How can a small helical protein cover a surface where aromatic and aliphatic side chains lie among charged ones? It has to shield the greasy groups from water without leaving the charges stranded. Here that surface belongs to an RNA-processing protein, possibly a single domain of it, and the binder is a 64-residue minibinder. Every structure and outcome below is computed, and none is measured.

Target sequence: MEEEFVRVPQDRVGTIIGKKGKTKEEIEKNLNVDIVIKDGVVRISEKNTEDPLAVWKAKDVIKAMARGFSPEKAFQLFKNGKILEILDLNQYTRTKNDLLREKGRVIGKNGKTREYIEHMTGAYISVYGKTVSFIGNFEEVYDAKKAVQILLEGKPHSAAYYYLENAAKERKKENKIKIWKESK

Starting binder: DDRIDRIIAALLKRIRETGSDGLRQYLAHFLLKNVDDESLDRVRRRYRDDPNAQRIVRFVERRR

Co-folded model of the target and the binder:
């Protein structure tokens, strides 16, 4: 029987459990796992021994909520092809002031930068603590992550938006799934 | 890592059974995030007769 442990921020525990335990229950039902939460640690266990992916996906759903996603957004990870990517801001910043500045650049005034990236890519984005996290299919997450990295490298917002606009045009031109094609 | 290997096997089995492009995308991302070059070579050799595995491994190799 496989089991995994995930430590979650204390202020995210309530979101992961949900009202009357409904969020936790939904994860258990969809992935056929048992979840026990105690002292900020989430223990995830298989209910049957034949699906090693179940615990792995449950871990991603829990991590998504721990990194600030709503349950509804985290539940996208039940679907085949939806992935979670977590970008650690410590790799881009050395000081607390750098961290706050980079988070502000990614969110943008009134959240407009994050919303634009989400709109252009279809990915969901969460800025929480020292991470920027992404949920979507492979291409959505790749494009959104690249745009965020452009911002984290100190480039102007227009550079990130230009990237996104070109990426969107290329997806439309090629018209379907590119993961198998050799573009370079 | 035995858990990683079991997940790869399960994903490839389901890809063979369903043809799901979503699962192909998931496996590609999984390999990029969780599998080093040595382990990727092992996957390529172990699944040499699986066209899905070969395509996905080539995709991952070119992204590194």
């Amino acid at each position: 029987m496989e089991e995994e442990f995930v430590r979650v921020p204390q202020d995210r525990v309530g979101t992961i459990i949900g009202k009357k335990g409904k969020t936790k229950e939904e994860i258990e039902k969809n992935l056929n796992v048992d979840i026990v939460i105690k002292d900020g640690v989430v223990r995830i266990s298989e209910k049957n021994t034949e699906d090693p992916l179940a615990v792995w996906k449950a871990k991603d759903v829990i991590k998504a909520m721990a990194r600030g996603f709503s349950p509804e957004k985290a539940f996208q990870l039940f679907k085949n092809g939806k992935i979670l990517e977590i970008l650690d801001l410590n790799q881009y910043t050395r000081t607390k002031n750098d961290l706050l500045r980079e988070k502000g650049r990614v969110i943008g005034k009134n959240g407009k930068t994050r919303e634009y990236i989400e709109h252009m890519t279809g990915a969901y984005i969460s800025v929480y603590g020292k991470t920027v996290s992404f949920i979507g299919n492979f291409e959505e997450v790749y494009d959104a992550k690249k745009a965020v990295q452009i911002l984290l490298e100190g480039k102007p917002h227009s550079a990130a938006y230009y990237y996104l606009e070109n990426a969107a045009k290329e997806r439309k031109k090629e018209n379907k799934i590119k993961i198998w094609k050799e573009s370079k | 890592d035995d858990r990683i290997d079991r997940i790869i096997a399960a994903l490839l089995k389901r890809i063979r059974e369903t043809g799901s492009d979503g699962l192909r995308q998931y496996l590609a991302h999984f390999l990029l995030k969780n599998v080093d070059d040595e382990s990727l070579d092992r996957v390529r050799r172990r699944y040499r007769d699986d066209p899905n595995a070969q395509r996905i491994v080539r995709f991952v190799e070119r992204r590194r």

Each variant is made from, and compared with, the working design, meaning the best so far. Substitutions always refer to the binder.

## Variant 1

What do H29Y in helix 2 and R62W in helix 4 do?

Prediction: The pair is very damaging. Binder His29 lies against target Ile83 and Phe138 and hydrogen-bonds to Glu85, while binder Arg62 forms a salt bridge with target Glu182. The variant cannot be placed reliably, so its contacts offer no explanation.

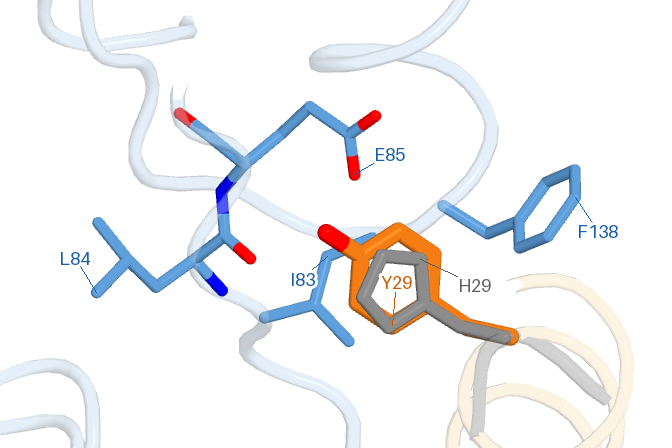
H29Y overlaid on the earlier pose, with the old side chain gray, the new one orange, and target Ile83, Glu85 and Phe138 blue. Dashes in these pictures mark polar contacts in a single prediction; the text goes by what most predictions agree on, which may be fewer bonds.

## Variant 2

How does the binder fare with I7T in helix 1 and Y26E in helix 2?

Prediction: It scores far below the working design. Binder Thr7 hydrogen-bonds to target Trp56 but loses isoleucine's contact with Pro52. Binder Glu26 pairs with target Lys57 but gives up tyrosine's packing against Leu53. The new polar bonds apparently cannot repay the lost nonpolar contact.

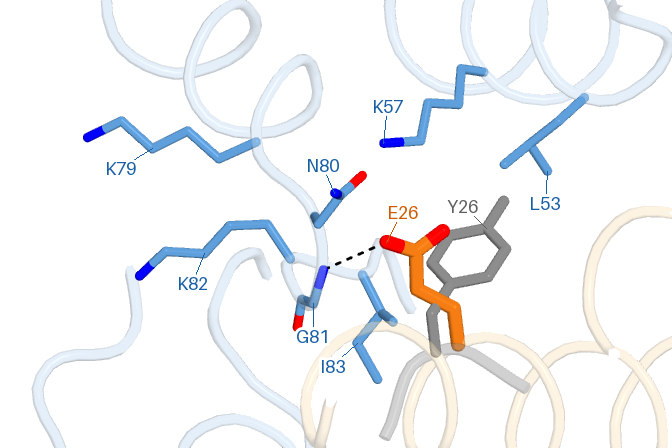
Y26E with target Leu53, Lys57, Asn80 and Gly81.

## Variant 3

What follows from D21E in helix 2 and R63M in helix 4?

Prediction: The pair is advantageous, and both enter the working design. Binder Glu21 keeps aspartate's hydrogen bond to target Trp180 and, being one carbon longer, also rests against it. Binder Met63 reaches target Tyr142, where arginine had no lasting contact. Either added contact with an aromatic residue could explain the gain.

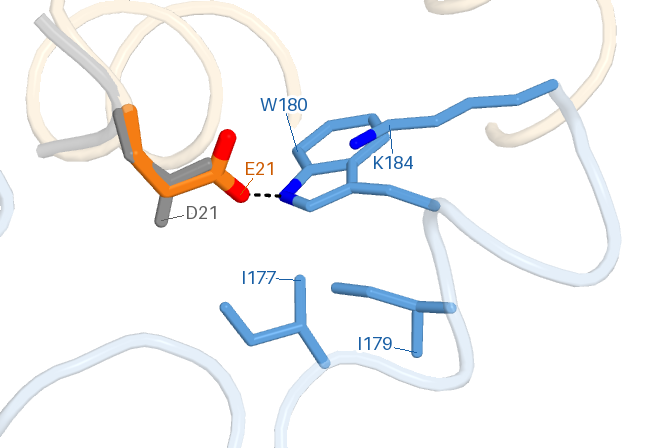
D21E with target Ile179 and Trp180.

## Variant 4

What happens when helix 1 takes R3L and I7V?

Prediction: Modelled affinity rises, and both are kept. Binder Leu3 gives up arginine's salt bridges to target Glu2 and Glu4, but lies against both, retains Trp56 and adds Pro52. Binder Val7 touches target Pro52 and Trp56, as isoleucine did, and binder Arg6 gains a salt bridge to target Glu46. Nonpolar packing may be worth more here than the original charge pairs.

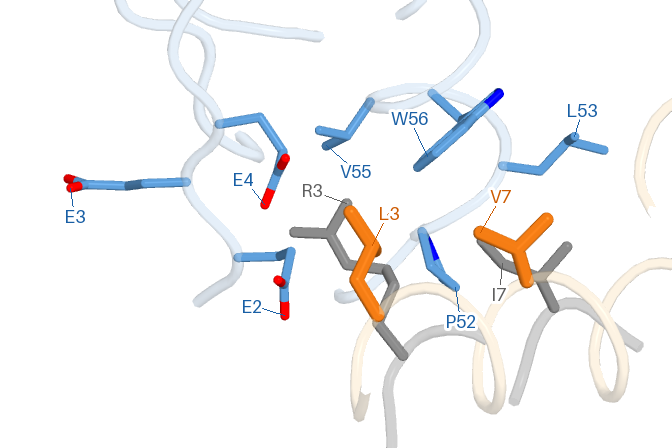
R3L and I7V with target Glu2, Glu4, Pro52 and Trp56.

## Variant 5

What is the effect of L3E and L12F, both in helix 1?

Prediction: Together they are harmful. Binder Glu3 loses leucine's contact with target Pro52 and brings a negative charge near target Glu2, Glu4 and Glu46. Repulsion is the likely cause. Binder position 12 has no steady target contact either way, though phenylalanine could affect the fold.

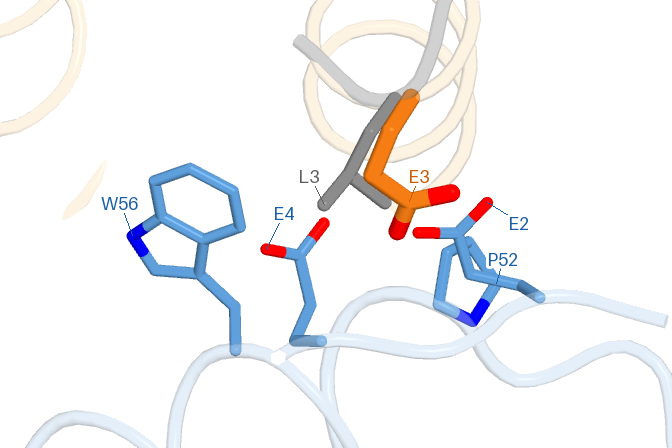
L3E with target Glu2, Glu4, Pro52 and Trp56.

## Variant 6

How do V7I in helix 1 and R55E in helix 4 compare with the working design?

Prediction: They score about level with it and are not kept. Binder Ile7, slightly larger than valine, adds target Leu53 to its contacts, and binder position 55 moves from target Glu182 to Trp180. Binder Tyr26 loses a hydrogen bond to target Asp60, so gains and losses may cancel.

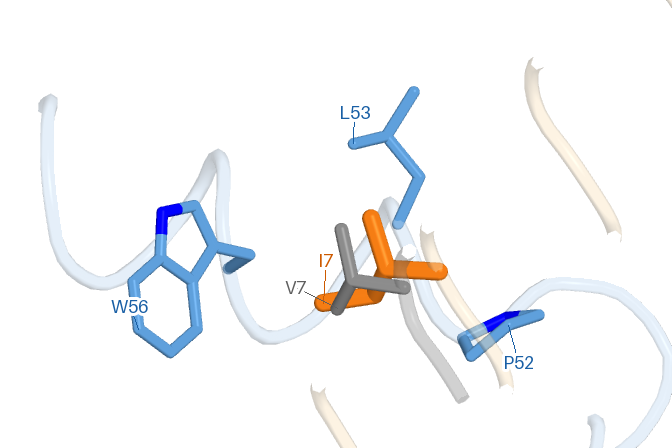
V7I with target Pro52, Leu53 and Trp56.

## Variant 7

What if V7I comes with K33R in helix 2?

Prediction: The pair is tolerated without benefit, and the working design stands. Binder Ile7 again reaches target Leu53. Binder Arg33 only grazes target Glu85, losing lysine's salt bridge there but also its closeness to the like-charged target Lys145. That bridge seems dispensable.

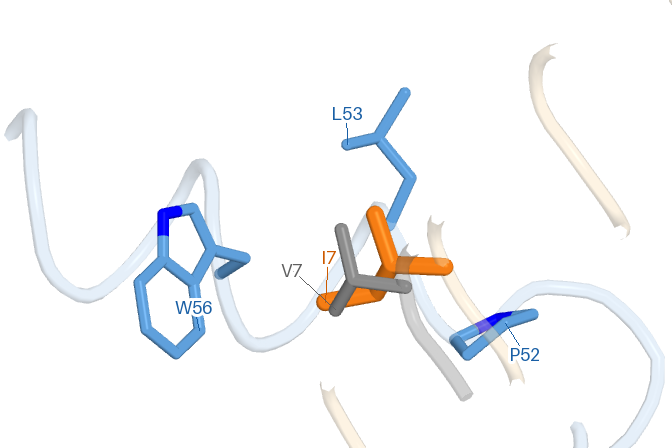
V7I beside target Pro52, Leu53 and Trp56.

## Variant 8

What comes of L11Q in helix 1 and R55Y in helix 4?

Prediction: Computed affinity falls sharply. Binder Gln11 still touches target Leu53, but puts a polar amide where leucine offered hydrocarbon. Binder Tyr55 loses arginine's contact with target Glu182 and finds no steady replacement, while binder Arg24 leaves target Trp180. Either substitution could be responsible.

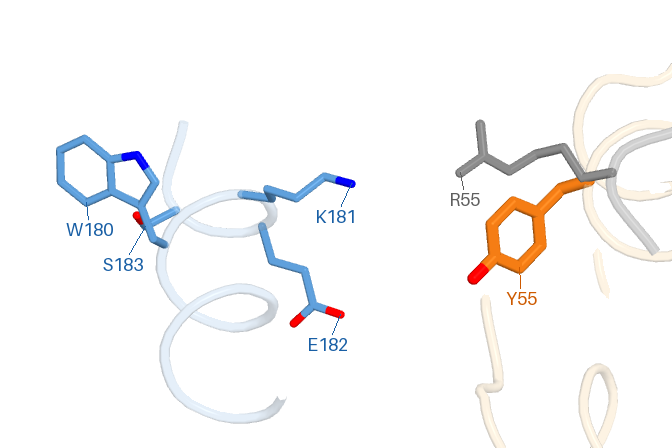
R55Y with target Trp180 and Glu182.

## Variant 9

How does the binder respond to R6A in helix 1 with K33R?

Prediction: The pair is harmless, but gains nothing and is not kept. Binder Ala6 still touches target Pro52 but loses arginine's salt bridges to Glu2, Glu46 and Glu50. Binder position 33 switches its bridge from target Glu85 to Asp60, near target Lys63. The lost bridges may be worth little, perhaps because water competes for them, or the new one may compensate.

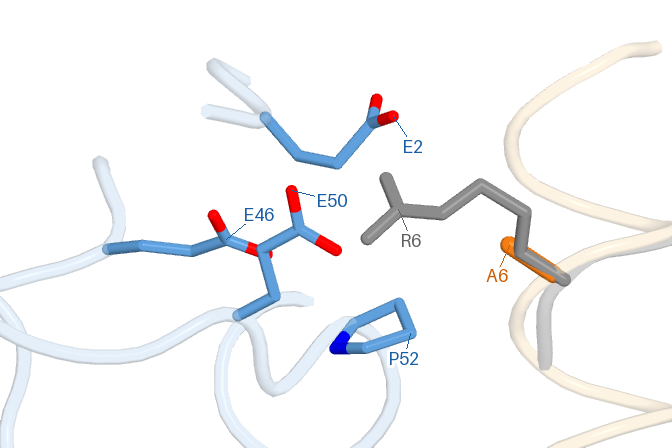
R6A with target Glu2, Glu46, Glu50 and Pro52.

## Variant 10

What do K33S and R55E do together?

Prediction: They are helpful, and both join the working design. The short binder Ser33 drops lysine's salt bridge to target Glu85 and removes a positive charge near target Lys145. Binder position 55 moves from target Glu182 to Trp180. Binder His29 and Arg62 gain hydrogen bonds to the backbones of target Leu84 and Trp180, respectively. Since R55E brings no gain alongside V7I, the benefit may depend on serine or on the combination.

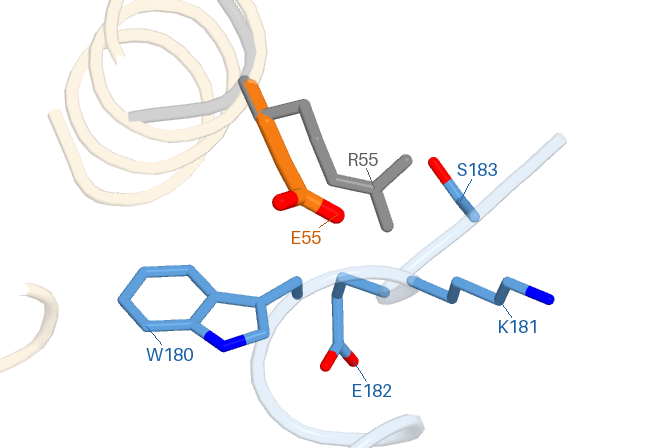
R55E with target Trp180 and Glu182.

## Variant 11

Where do S20Y, in a loop, and Y26A leave the binder?

Prediction: It lands far below the working design. Binder position 20 only brushes target Asn80, before and after. Binder Ala26 cannot reach tyrosine's partners, target Leu53, Lys57 and Asp60, and the backbone hydrogen bond between binder Gly22 and target Gly81 disappears. Removing the ring at position 26 is the likelier cause.

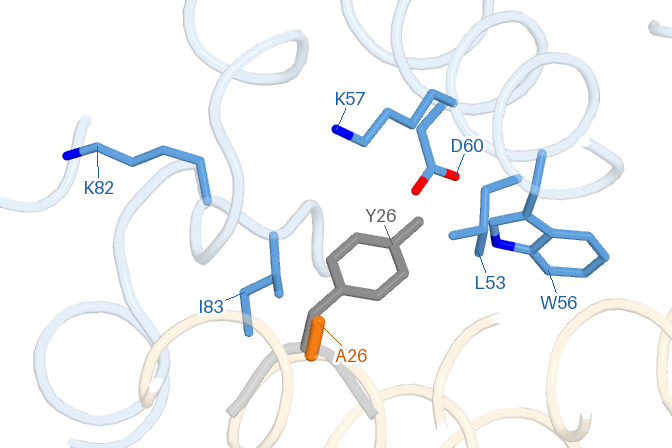
Y26A with target Leu53, Lys57, Asp60 and Ile83.

## Variant 12

What happens when helix 2 carries Y26I and H29V?

Prediction: The pair is severely damaging, and the binder shifts on the target. Binder Ile26 touches target Asn80 in place of tyrosine's partners. Binder Val29 hardly reaches target Ile83 and loses histidine's contacts with Leu84, Glu85 and Phe138. These branched side chains cannot hydrogen-bond, and nonpolar character alone seems insufficient.

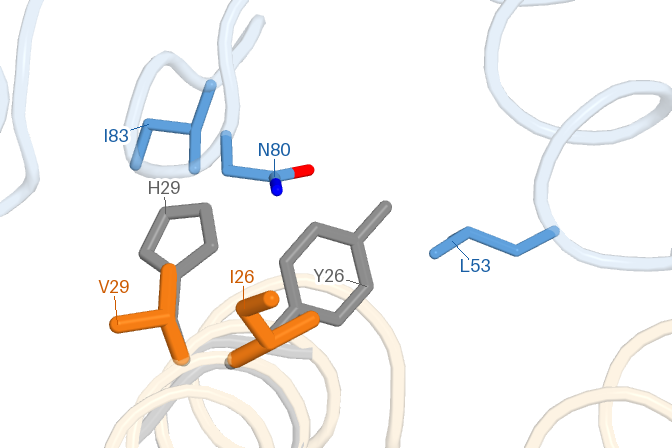
Y26I and H29V, with the old binder laid onto the new pose, near target Leu53, Asn80 and Ile83.

## Variant 13

How do the neighbouring substitutions H29R and F30L fare?

Prediction: Expected affinity drops steeply. Binder Arg29 keeps target Ile83 and Phe138 and forms a salt bridge with Glu85, but loses the bond to Leu84's backbone and approaches the positive Lys145. Binder Leu30 still meets target Trp56, though without phenylalanine's aromatic face. Repulsion, the lost bond or poorer packing could each contribute.

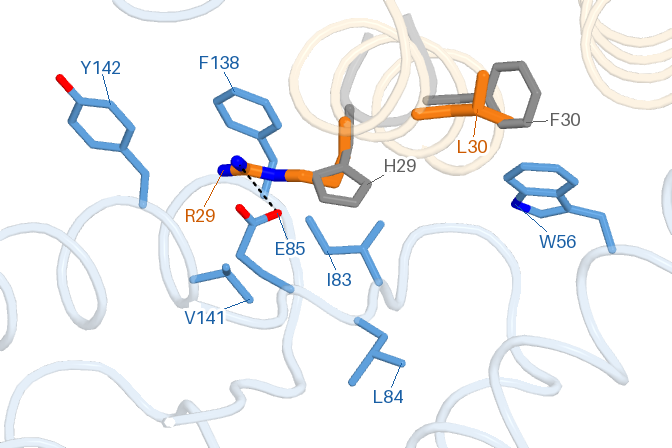
H29R and F30L with target Trp56, Ile83, Glu85 and Phe138.

## Variant 14

What results from Q25E and H29M in helix 2?

Prediction: The combination is very harmful. Binder Gln25 lies against target Phe138, Ile179 and Trp180, whereas glutamate only skims the last two, perhaps because burying a charge is costly. Binder Met29 preserves histidine's packing but neither hydrogen bond, to target Leu84 or Glu85. The two effects cannot be separated.

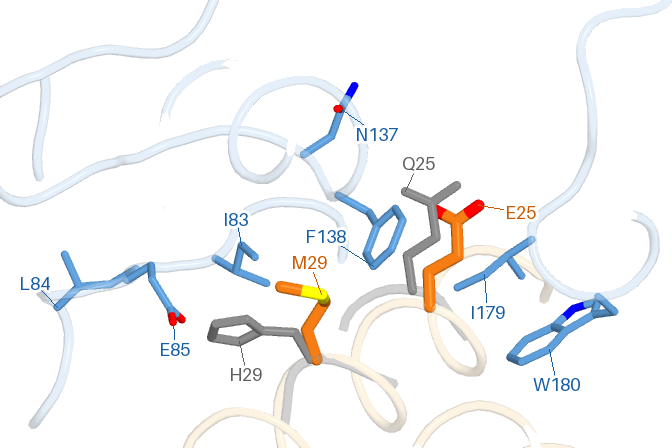
H29M and Q25E with target Ile83, Glu85, Phe138, Ile179 and Trp180.

## Variant 15

What about R14M in helix 1 with Y26R?

Prediction: This variant scores below the working design. Binder Met14 touches target Leu53, as arginine did. Binder Arg26 keeps target Lys57, pairs with Asp60 and hydrogen-bonds to the backbone around Asn80, but loses tyrosine's contact with Leu53. Binder Gly22 also loses its bond to target Gly81. The added polar bonds apparently do not replace the ring's fit.

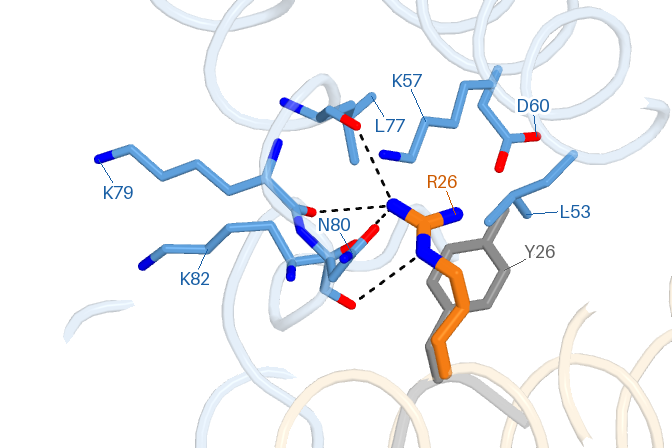
Y26R with target Leu53, Lys57, Asp60 and Asn80.

## What this target wants

The best design is variant 10, which carries R3L, I7V, D21E, K33S, R55E and R63M. It is predicted to score far above the start, with a confidently modelled interface.

Final binder: DDLIDRVIAALLKRIRETGSEGLRQYLAHFLLSNVDDESLDRVRRRYRDDPNAQEIVRFVERMR

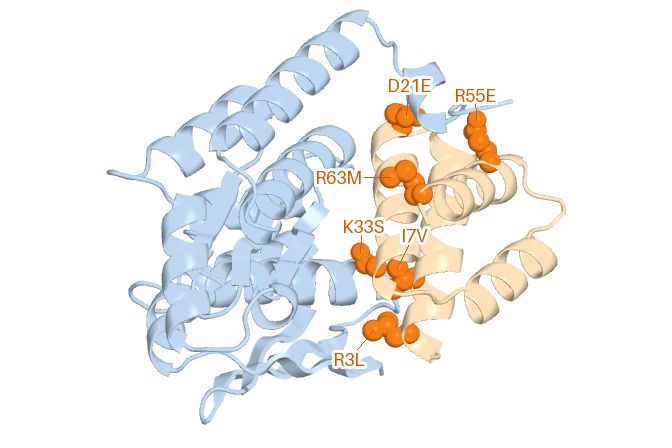
The final complex, with the target pale blue, the binder pale orange, and side chains that differ from the start as orange spheres.

In binder helix 2, the predictions favor side chains that both pack and hydrogen-bond: Tyr26 against target Leu53, Lys57 and Asp60, and His29 against target Ile83, Leu84, Glu85 and Phe138. Every variant replacing either scores lower, though each carries a second substitution. Binder Gln25 and Phe30 seem worth keeping, on weaker evidence.

In helix 1, they favor nonpolar residues facing target Pro52, Leu53 and Trp56: leucine at binder position 3, valine or isoleucine at 7, and probably leucine at 11. Elsewhere, the favored combinations put glutamates at binder positions 21 and 55 against target Trp180, methionine at 63 against target Tyr142, and a small serine at 33.

The predictions argue against placing an acid beside target Glu2 and Glu4, and against trading nonpolar packing for extra salt bridges or hydrogen bonds.